Changing a nanobody against ribosomal silencing factor RsfS

The target was RsfS from Gammaproteobacteria, with this sequence: MLREELKDFLADKADDMKAENIQIINVEGKSNVTDFMIVCTGTSKRHVASIAEHASEEVKKMGMDPLAMDGEEQGEWVILDMGTSMLHVMQEEQRELYQLEKLWG

The starting binder was this nanobody, numbered sequentially along the chain: QVQLQESGGGLVQAGGSLRLSCKASGITLSKYTMTWYRQAPGKERELVALIPGKYFADTVDSVKGRFTISRDNVQNTVYLEMNNLKPEDTAVYYCNARNGSYGADYWGQGTQVTVSS

Predicted structure:
């Protein structure tokens, strides 16, 4: 799957799980860790986990291997690292607190 | 009792380097989003760097490429490596440990960083 397709695929898989306020942010030239950040909101610890798990399972079905999943222990900000794209699934409180769109925009 | 203790601040000339440490007691840092904030005189406290879990870390644009946040969960410590320091980096630096599921929001006392020209 091409880089441009992967970012859209991750957004689509988050939408499958009813993630809120899904945004794709191009961070080429701004970040050393990835090219695209997909930021979305889950309504609970369980919902955040379900969104991230679904996205992980779906990329595996497409023959890709996630590099890492981070933040599962806390459950309020879970990150699926695919290399060229990262899915950030956050509860609303953390998303408002850290305002990643401003950090990377 | 929970305590975050920052250390490593001081006076340094522009272009210099400092390494801040934040040692925690009473909590297990691996369960917390760790951040560094700073507050310059007459300004609001602002985010500098964050590390939500084990691997992902980032900084605000004004310090990108110069500052690096890291954590050592075995030593229960978070670090802020600061290189190529500028006078505008002068501030009190605070570490923060946050977990919303616990209702937890812990702050250290801060460490002063002063960068002279």
């Amino acid at each position: 799957m091409l880089r441009e397709e992967l970012k859209d695929f991750l957004a689509d898989k988050a939408d499958d799980m009813k993630a809120e306020n899904i945004q794709i942010i191009n961070v080429e030239g701004k970040s050393n860790v990835t090219d695209f950040m997909i930021v979305c909101t889950g309504t609970s610890k369980r919902h955040v986990a379900s969104i991230a798990e679904h996205a992980s399972e779906e990329v595996k079905k497409m023959g890709m291997d996630p590099l890492a999943m981070d933040g599962e222990e806390q459950g309020e900000w879970v990150i699926l690292d695919m290399g060229t794209s990262m899915l950030h699934v956050m509860q609303e409180e953390q998303r408002e607190l850290y305002q990643l769109e401003k950090l990377w925009g | 009792q929970v305590q975050l203790q920052e250390s490593g601040g001081g006076l340094v000339q522009a272009g210099g380097s400092l390494r801040l440490s934040c040692k925690a007691s009473g909590i297990t840092l691996s369960k917390y989003t760790m951040t560094w904030y700073r507050q310059a005189p007459g300004k609001e406290r602002e985010l500098v760097a964050l590390i939500p879990g084990k691997y992902f870390a980032d900084t605000v644009d004004s310090v990108k490429g110069r500052f690096t946040i890291s954590r050592d969960n075995v030593q229960n410590t978070v670090y802020l490596e600061m290189n190529n320091l500028k006078p505008e980096d002068t501030a009190v630096y605070y570490c923060n440990a946050r977990n919303g599921s616990y209702g937890a929001d812990y702050w250290g006392q801060g460490t002063q960083v002063t960068v002279s020209s």

All structures and binding effects here are model predictions, and experiments might show otherwise.

Candidate 1. Y32A in CDR1, with G53A and F56Y in CDR2, likely made the binder much looser than the template (the best design so far, here the starting nanobody). The template's Tyr32 had formed a backbone hydrogen bond with target Gln74, and its Gly53 had grazed target Asp70, Gly71 and Gln74. Its Phe56 had nestled among target Met37, Ile79, Met86, His88 and Trp104. The candidate could not be placed reliably on the target, so contacts offered no explanation, and all three changes were dropped.

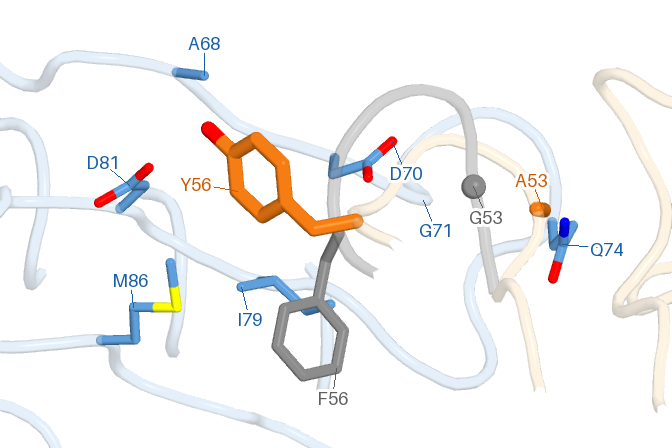
F56Y and G53A, laid onto the template's pose near target Asp70, Gly71, Ile79 and Met86, with old side chains gray, new ones orange and target residues blue. Throughout, dashed lines are the polar contacts of just the one model drawn; the text follows the consensus of the predictions, so the two can differ.

Candidate 2. Modeling suggested that, upon T33V in CDR1 and P52F and K54R in CDR2, the binder gained affinity. Its Thr33 and Pro52 had both hydrogen-bonded to target Gln74. Without those bonds, binder Val33 lay against target Trp77 as well as Tyr98, and Phe52 covered target Trp77 and Ile79. Binder Arg54 kept the backbone hydrogen bond to target Asp70 and added contact with Ala68, while binder Tyr55 shifted from Asp70 to target Leu67 and Ala68. Fuller burial of nonpolar surface plausibly helped, although no single change could be credited. This candidate became the template.

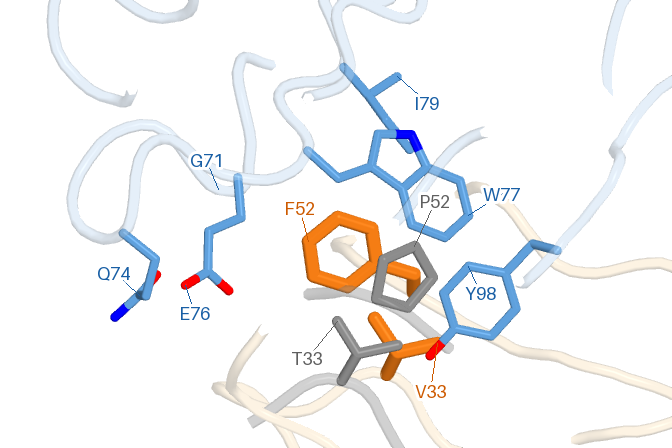
P52F and T33V near target Gln74, Trp77, Ile79 and Tyr98.

Candidate 3. When G53E was introduced into CDR2, the predicted complex was much weaker. Binder Gly53 had only brushed target Asp70, whereas the glutamate pressed against it, bringing two negative charges together. The neighboring binder Arg54 lost its hold on target Ala68 and Asp70. Repulsion may have contributed, but so might the mere addition of a side chain where the loop had none. The template was kept.

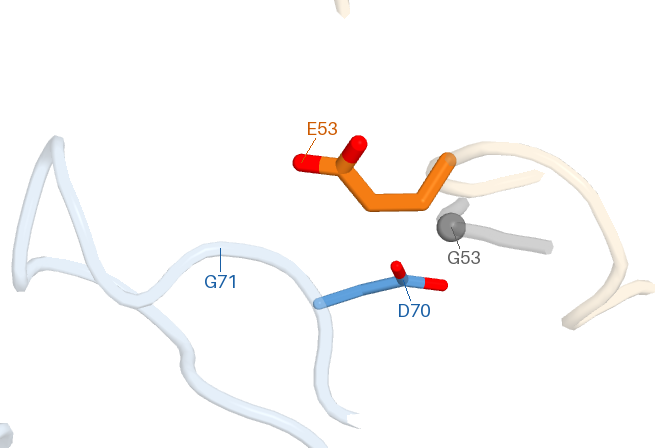
G53E beside target Asp70 and Gly71.

Candidate 4. G53R and Y55V in CDR2, with S101Y in CDR3, yielded a much looser binder in the model. Binder Arg53 formed salt bridges with target Asp70 and Glu73, but Val55 sat against target Asp70 and Ile79, away from Leu67 and Ala68. Binder Tyr101 made a backbone hydrogen bond to target Glu76 in place of the serine's contacts with Glu93 and Gln94. The new charge pairs apparently could not offset the rearrangement, and none of the changes was kept.

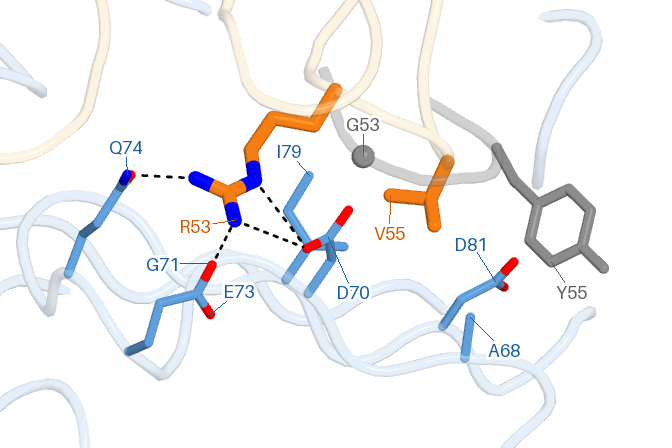
Y55V and G53R near target Ala68, Asp70, Glu73 and Ile79.

Candidate 5. When L50K, R54N and Y55A were introduced into the template's CDR2, predicted binding was greatly weakened. Binder Leu50 had touched target Trp77 and Leu103; the lysine kept Trp77 and hydrogen-bonded to the backbone of target Tyr98. Binder Asn54 and Ala55 both hydrogen-bonded to target Asp70, but the contacts with Leu67 and Ala68 disappeared. A charge on a nonpolar surface, or the loss of two large side chains, could have been responsible. The template stood.

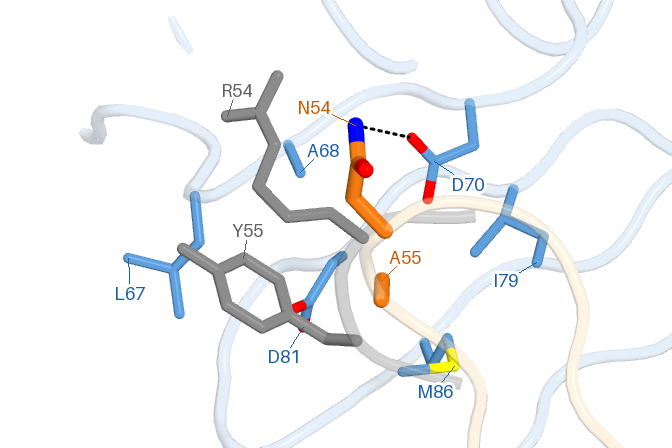
Y55A and R54N near target Leu67, Ala68, Asp70 and Asp81.

Candidate 6. F56L alone, in CDR2, likely made the binder looser than the template. Binder Phe56 had filled a pocket formed by target Met37, Trp77, Ile79, Met86, His88, Leu100 and Trp104. Leucine reached only Trp77 and Ile79. Since both side chains are hydrophobic, the pocket appeared to need the size and flat shape of a ring as well. Phenylalanine was retained.

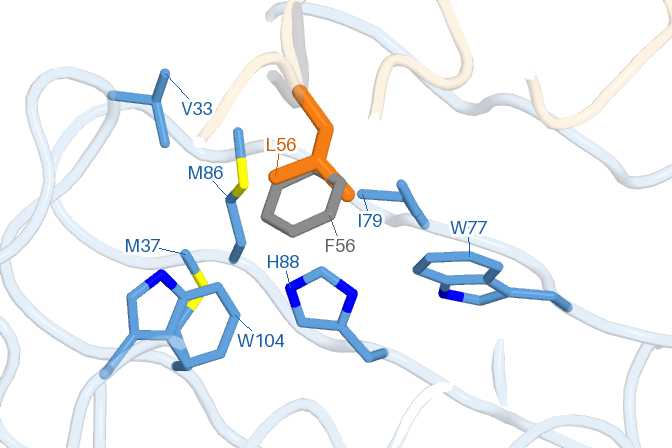
F56L among target Met37, Trp77, Ile79, Met86, His88 and Trp104.

Candidate 7. Modeling suggested that, upon A57P and D58Y in CDR2 and N99Q in CDR3, the binder lost much of its affinity. Binder Pro57 and Gln99 made closer contact with target Val33 and Gln74, respectively, than their predecessors had. Binder Tyr58 rested on target Leu103 but gave up the aspartate's hydrogen bonds to Ser31 and Trp104. Losing those bonds, or constraining the backbone with proline right beside binder Phe56, may have been costly. The changes were discarded.

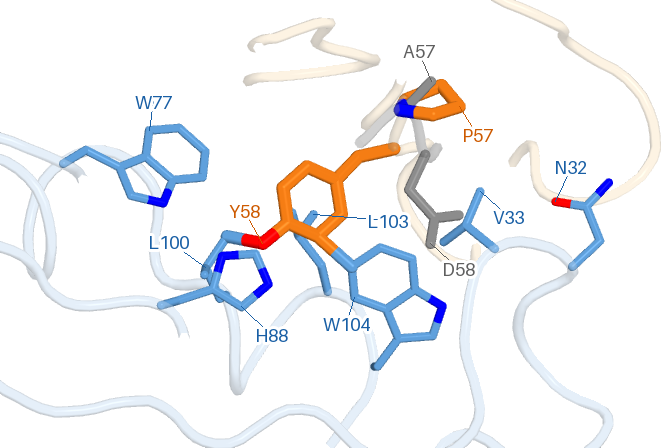
D58Y and A57P near target Val33, Leu103 and Trp104.

Candidate 8. When V33T in CDR1, G53R in CDR2 and S101V in CDR3 were introduced, the modeled complex was far weaker. Binder Thr33 kept target Tyr98 but lost Trp77, as might be expected when a hydroxyl replaces a methyl group. Binder Arg53 again paired with target Asp70, and again Arg54 left target Ala68. Binder Val101 touched target Glu93 and Gln94 without the serine's hydrogen bond to Gln94. The effects could not be separated, and the template was unchanged.

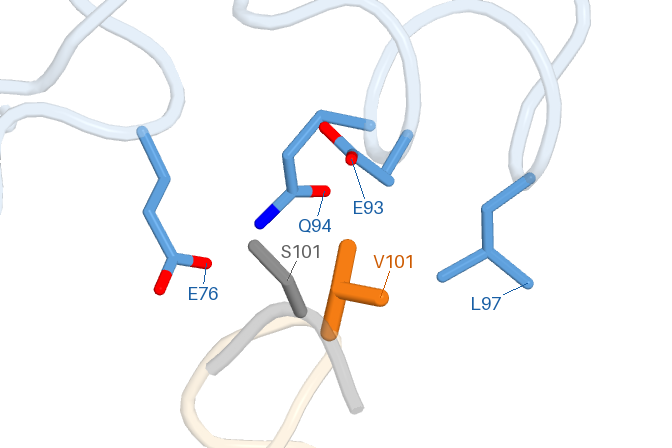
S101V near target Glu76, Glu93, Gln94 and Leu97.

Candidate 9. D58E, applied to CDR2, yielded a binder predicted to be about equivalent to the template. Glutamate preserved the aspartate's hydrogen bonds to target Ser31 and Trp104 and also lay against both residues, while the binder's framework Lys64 lost contact with target Lys30. The site seemed to accept a carboxylate on either length of side chain. With no clear gain, Asp58 stayed.

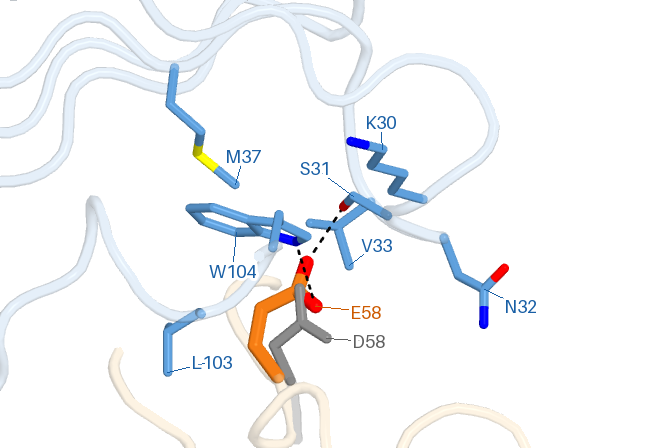
D58E near target Lys30, Ser31 and Trp104.

Candidate 10. When G53K was introduced into the template's CDR2, computed binding was sharply weakened. The lysine gained a hydrogen bond to target Gln74, which glycine had lacked, but binder Arg54, Tyr55 and Phe56 lost target Ala68, Leu67 and Leu100, respectively. Both charges had now fared badly as single changes at this position, suggesting that the loop depended on glycine's small size or backbone freedom. Gly53 was kept.

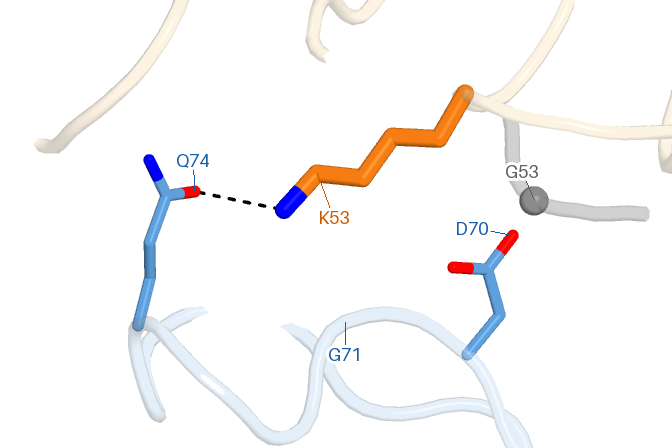
G53K beside target Asp70, Gly71 and Gln74.

Candidate 11. N99Q in CDR3 likely made the binder neither tighter nor looser. Binder Asn99 had skimmed target Gln74 and Glu76, and the longer amide settled against Gln74 without altering other contacts. The change was not adopted, but its neutrality pointed to A57P, D58Y or both as the source of the loss in candidate 7.

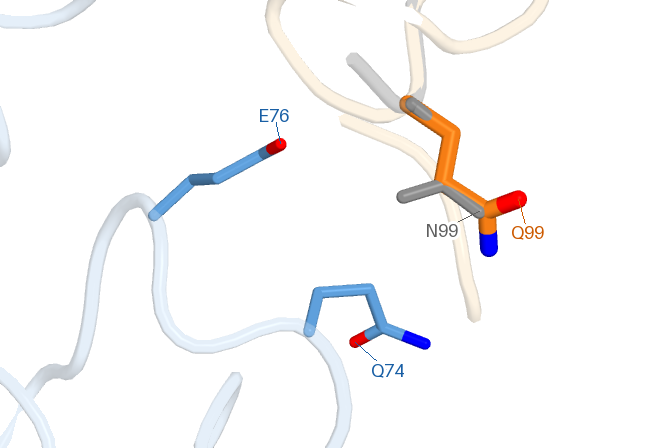
N99Q near target Gln74 and Glu76.

Candidate 12. Modeling suggested that, upon T35W in CDR1, the binder lost a great deal of affinity. Its Thr35 had scarcely reached target Tyr98, and tryptophan made fuller contact there. However, binder Arg54 and Tyr55 lost target Ala68 and Leu67, and Lys64 lost its hydrogen bond to the backbone of target Lys30. The bulky indole may have pushed the binder out of position. The threonine remained.

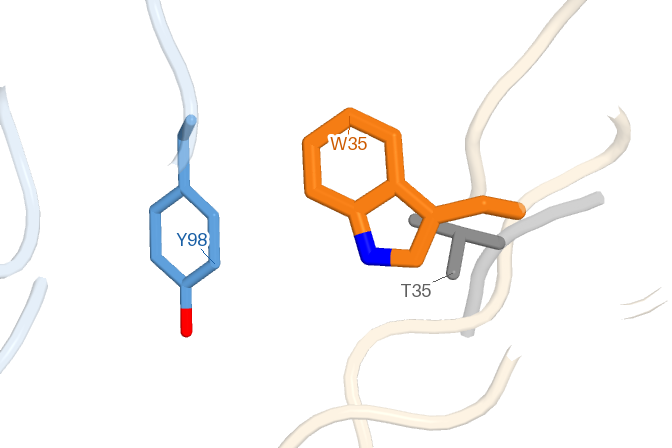
T35W beside target Tyr98.

Candidate 13. When F56Y was introduced by itself into CDR2, the predicted complex was essentially no different in strength. Binder Tyr56 occupied nearly the same pocket, exchanging target Leu100 for Val33 and adding a hydrogen bond to Trp104, while binder Asp58 lost its bond to target Ser31. Keeping the ring apparently mattered more than adding a hydroxyl. This also made F56Y a less likely cause of the loss in candidate 1, although that template differed. Phe56 was carried forward.

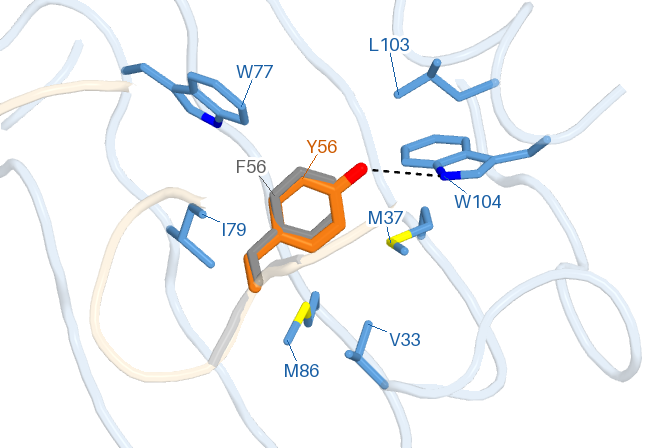
F56Y among target Val33, Met37, Trp77, Ile79, Met86 and Trp104.

Candidate 14. F52A, G53Q and F56L, applied together to CDR2, yielded a far looser binder in the prediction. Binder Ala52 kept target Trp77 but lost Ile79, and Leu56 again reached only those two residues. Binder Gln53 lay against target Asp70 and Ile79 and hydrogen-bonded to the backbone of Trp77. The loss exceeded that from F56L alone, implying a further cost from removing the Phe52 ring, replacing the glycine, or both. The template was retained.

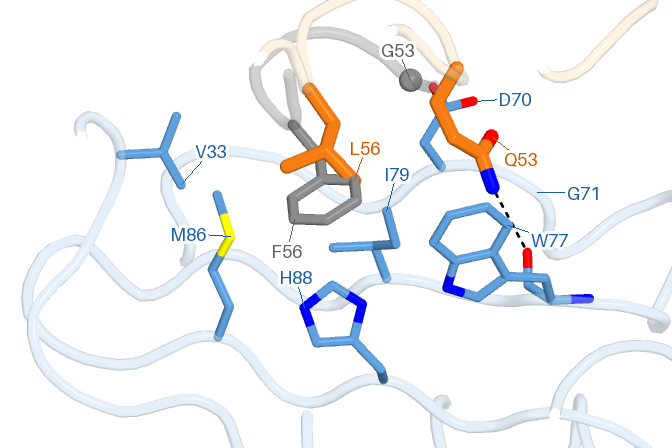
F56L and G53Q near target Asp70, Trp77, Ile79, Met86 and His88.

Candidate 15. When F56V was introduced into the template's CDR2, predicted binding was severely weakened. No dependable pose emerged, so the valine's contacts were unknown. The result nevertheless fitted a size trend at this position, where tyrosine was tolerated, leucine was worse and valine worse still. A short, branched side chain probably left too much of the target's pocket empty, and the change was rejected.

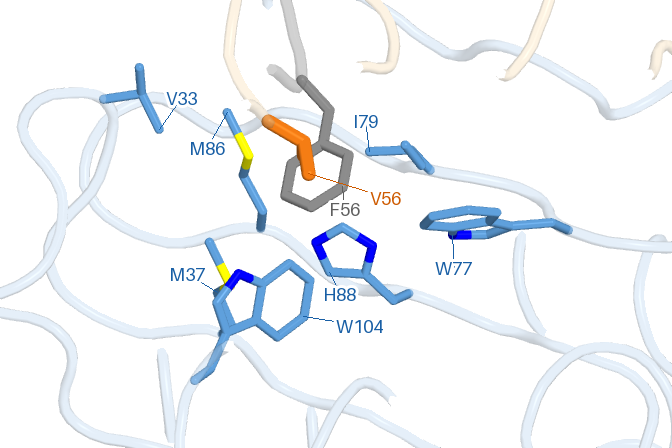
F56V near target Met37, Trp77, Ile79, His88 and Trp104.

Candidate 16. Y55R in CDR2 likely made the binder tighter than the template. Binder Tyr55 had rested on target Leu67 and Ala68. Arginine instead formed a salt bridge with target Asp81, lay along Met86 and hydrogen-bonded to the backbone of target Val33. Its length and positive charge plausibly suited this acidic edge of the pocket, offering interactions unavailable to the valine and alanine tried earlier in combinations. This candidate became the template.

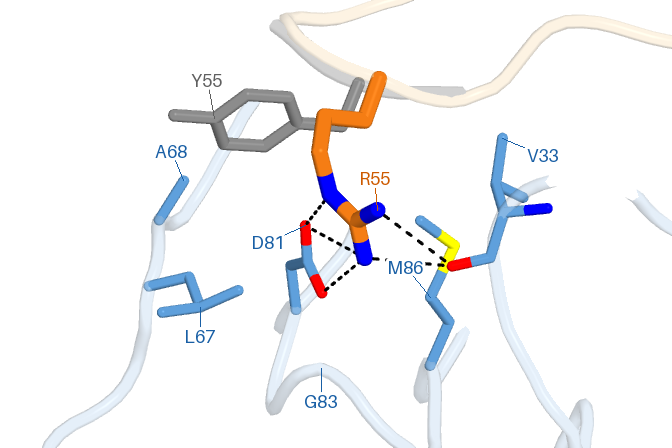
Y55R near target Val33, Leu67, Ala68, Asp81 and Met86.

The best design overall was candidate 16, which carried T33V, P52F, K54R and Y55R and was predicted to bind far better than the starting nanobody.

Its sequence was: QVQLQESGGGLVQAGGSLRLSCKASGITLSKYVMTWYRQAPGKERELVALIFGRRFADTVDSVKGRFTISRDNVQNTVYLEMNNLKPEDTAVYYCNARNGSYGADYWGQGTQVTVSS

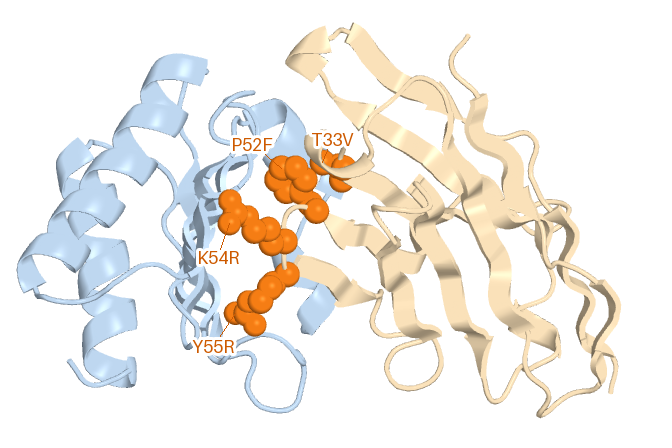
The whole final complex, with the target pale blue, the binder pale orange and the side chains that differ from the start as orange spheres.

Against this target, the predictions favored an interface carried mainly by CDR2. Binder position 56 needed an aromatic ring, phenylalanine or tyrosine, in the pocket lined by target Met37, Trp77, Ile79, His88 and Trp104. Nonpolar Val33, Leu50 and Phe52 on the binder covered the adjoining surface of target Trp77, Ile79 and Tyr98, although these positions were only ever changed in combination.

Around that core, the predictions favored arginine at binder position 55, paired with target Asp81. Binder Arg54 paired with target Asp70 in the final complex, but its own benefit was not isolated. Either aspartate or glutamate served at binder position 58, hydrogen-bonding to target Trp104, and position 99 accepted either amide.

The predictions disfavored smaller aliphatic residues at binder position 56, tryptophan at 35, and the pairing of Pro57 with Tyr58. Most consistently, they favored leaving Gly53 alone: every candidate that replaced it fared far worse, even when the new side chain made a salt bridge or hydrogen bond of its own.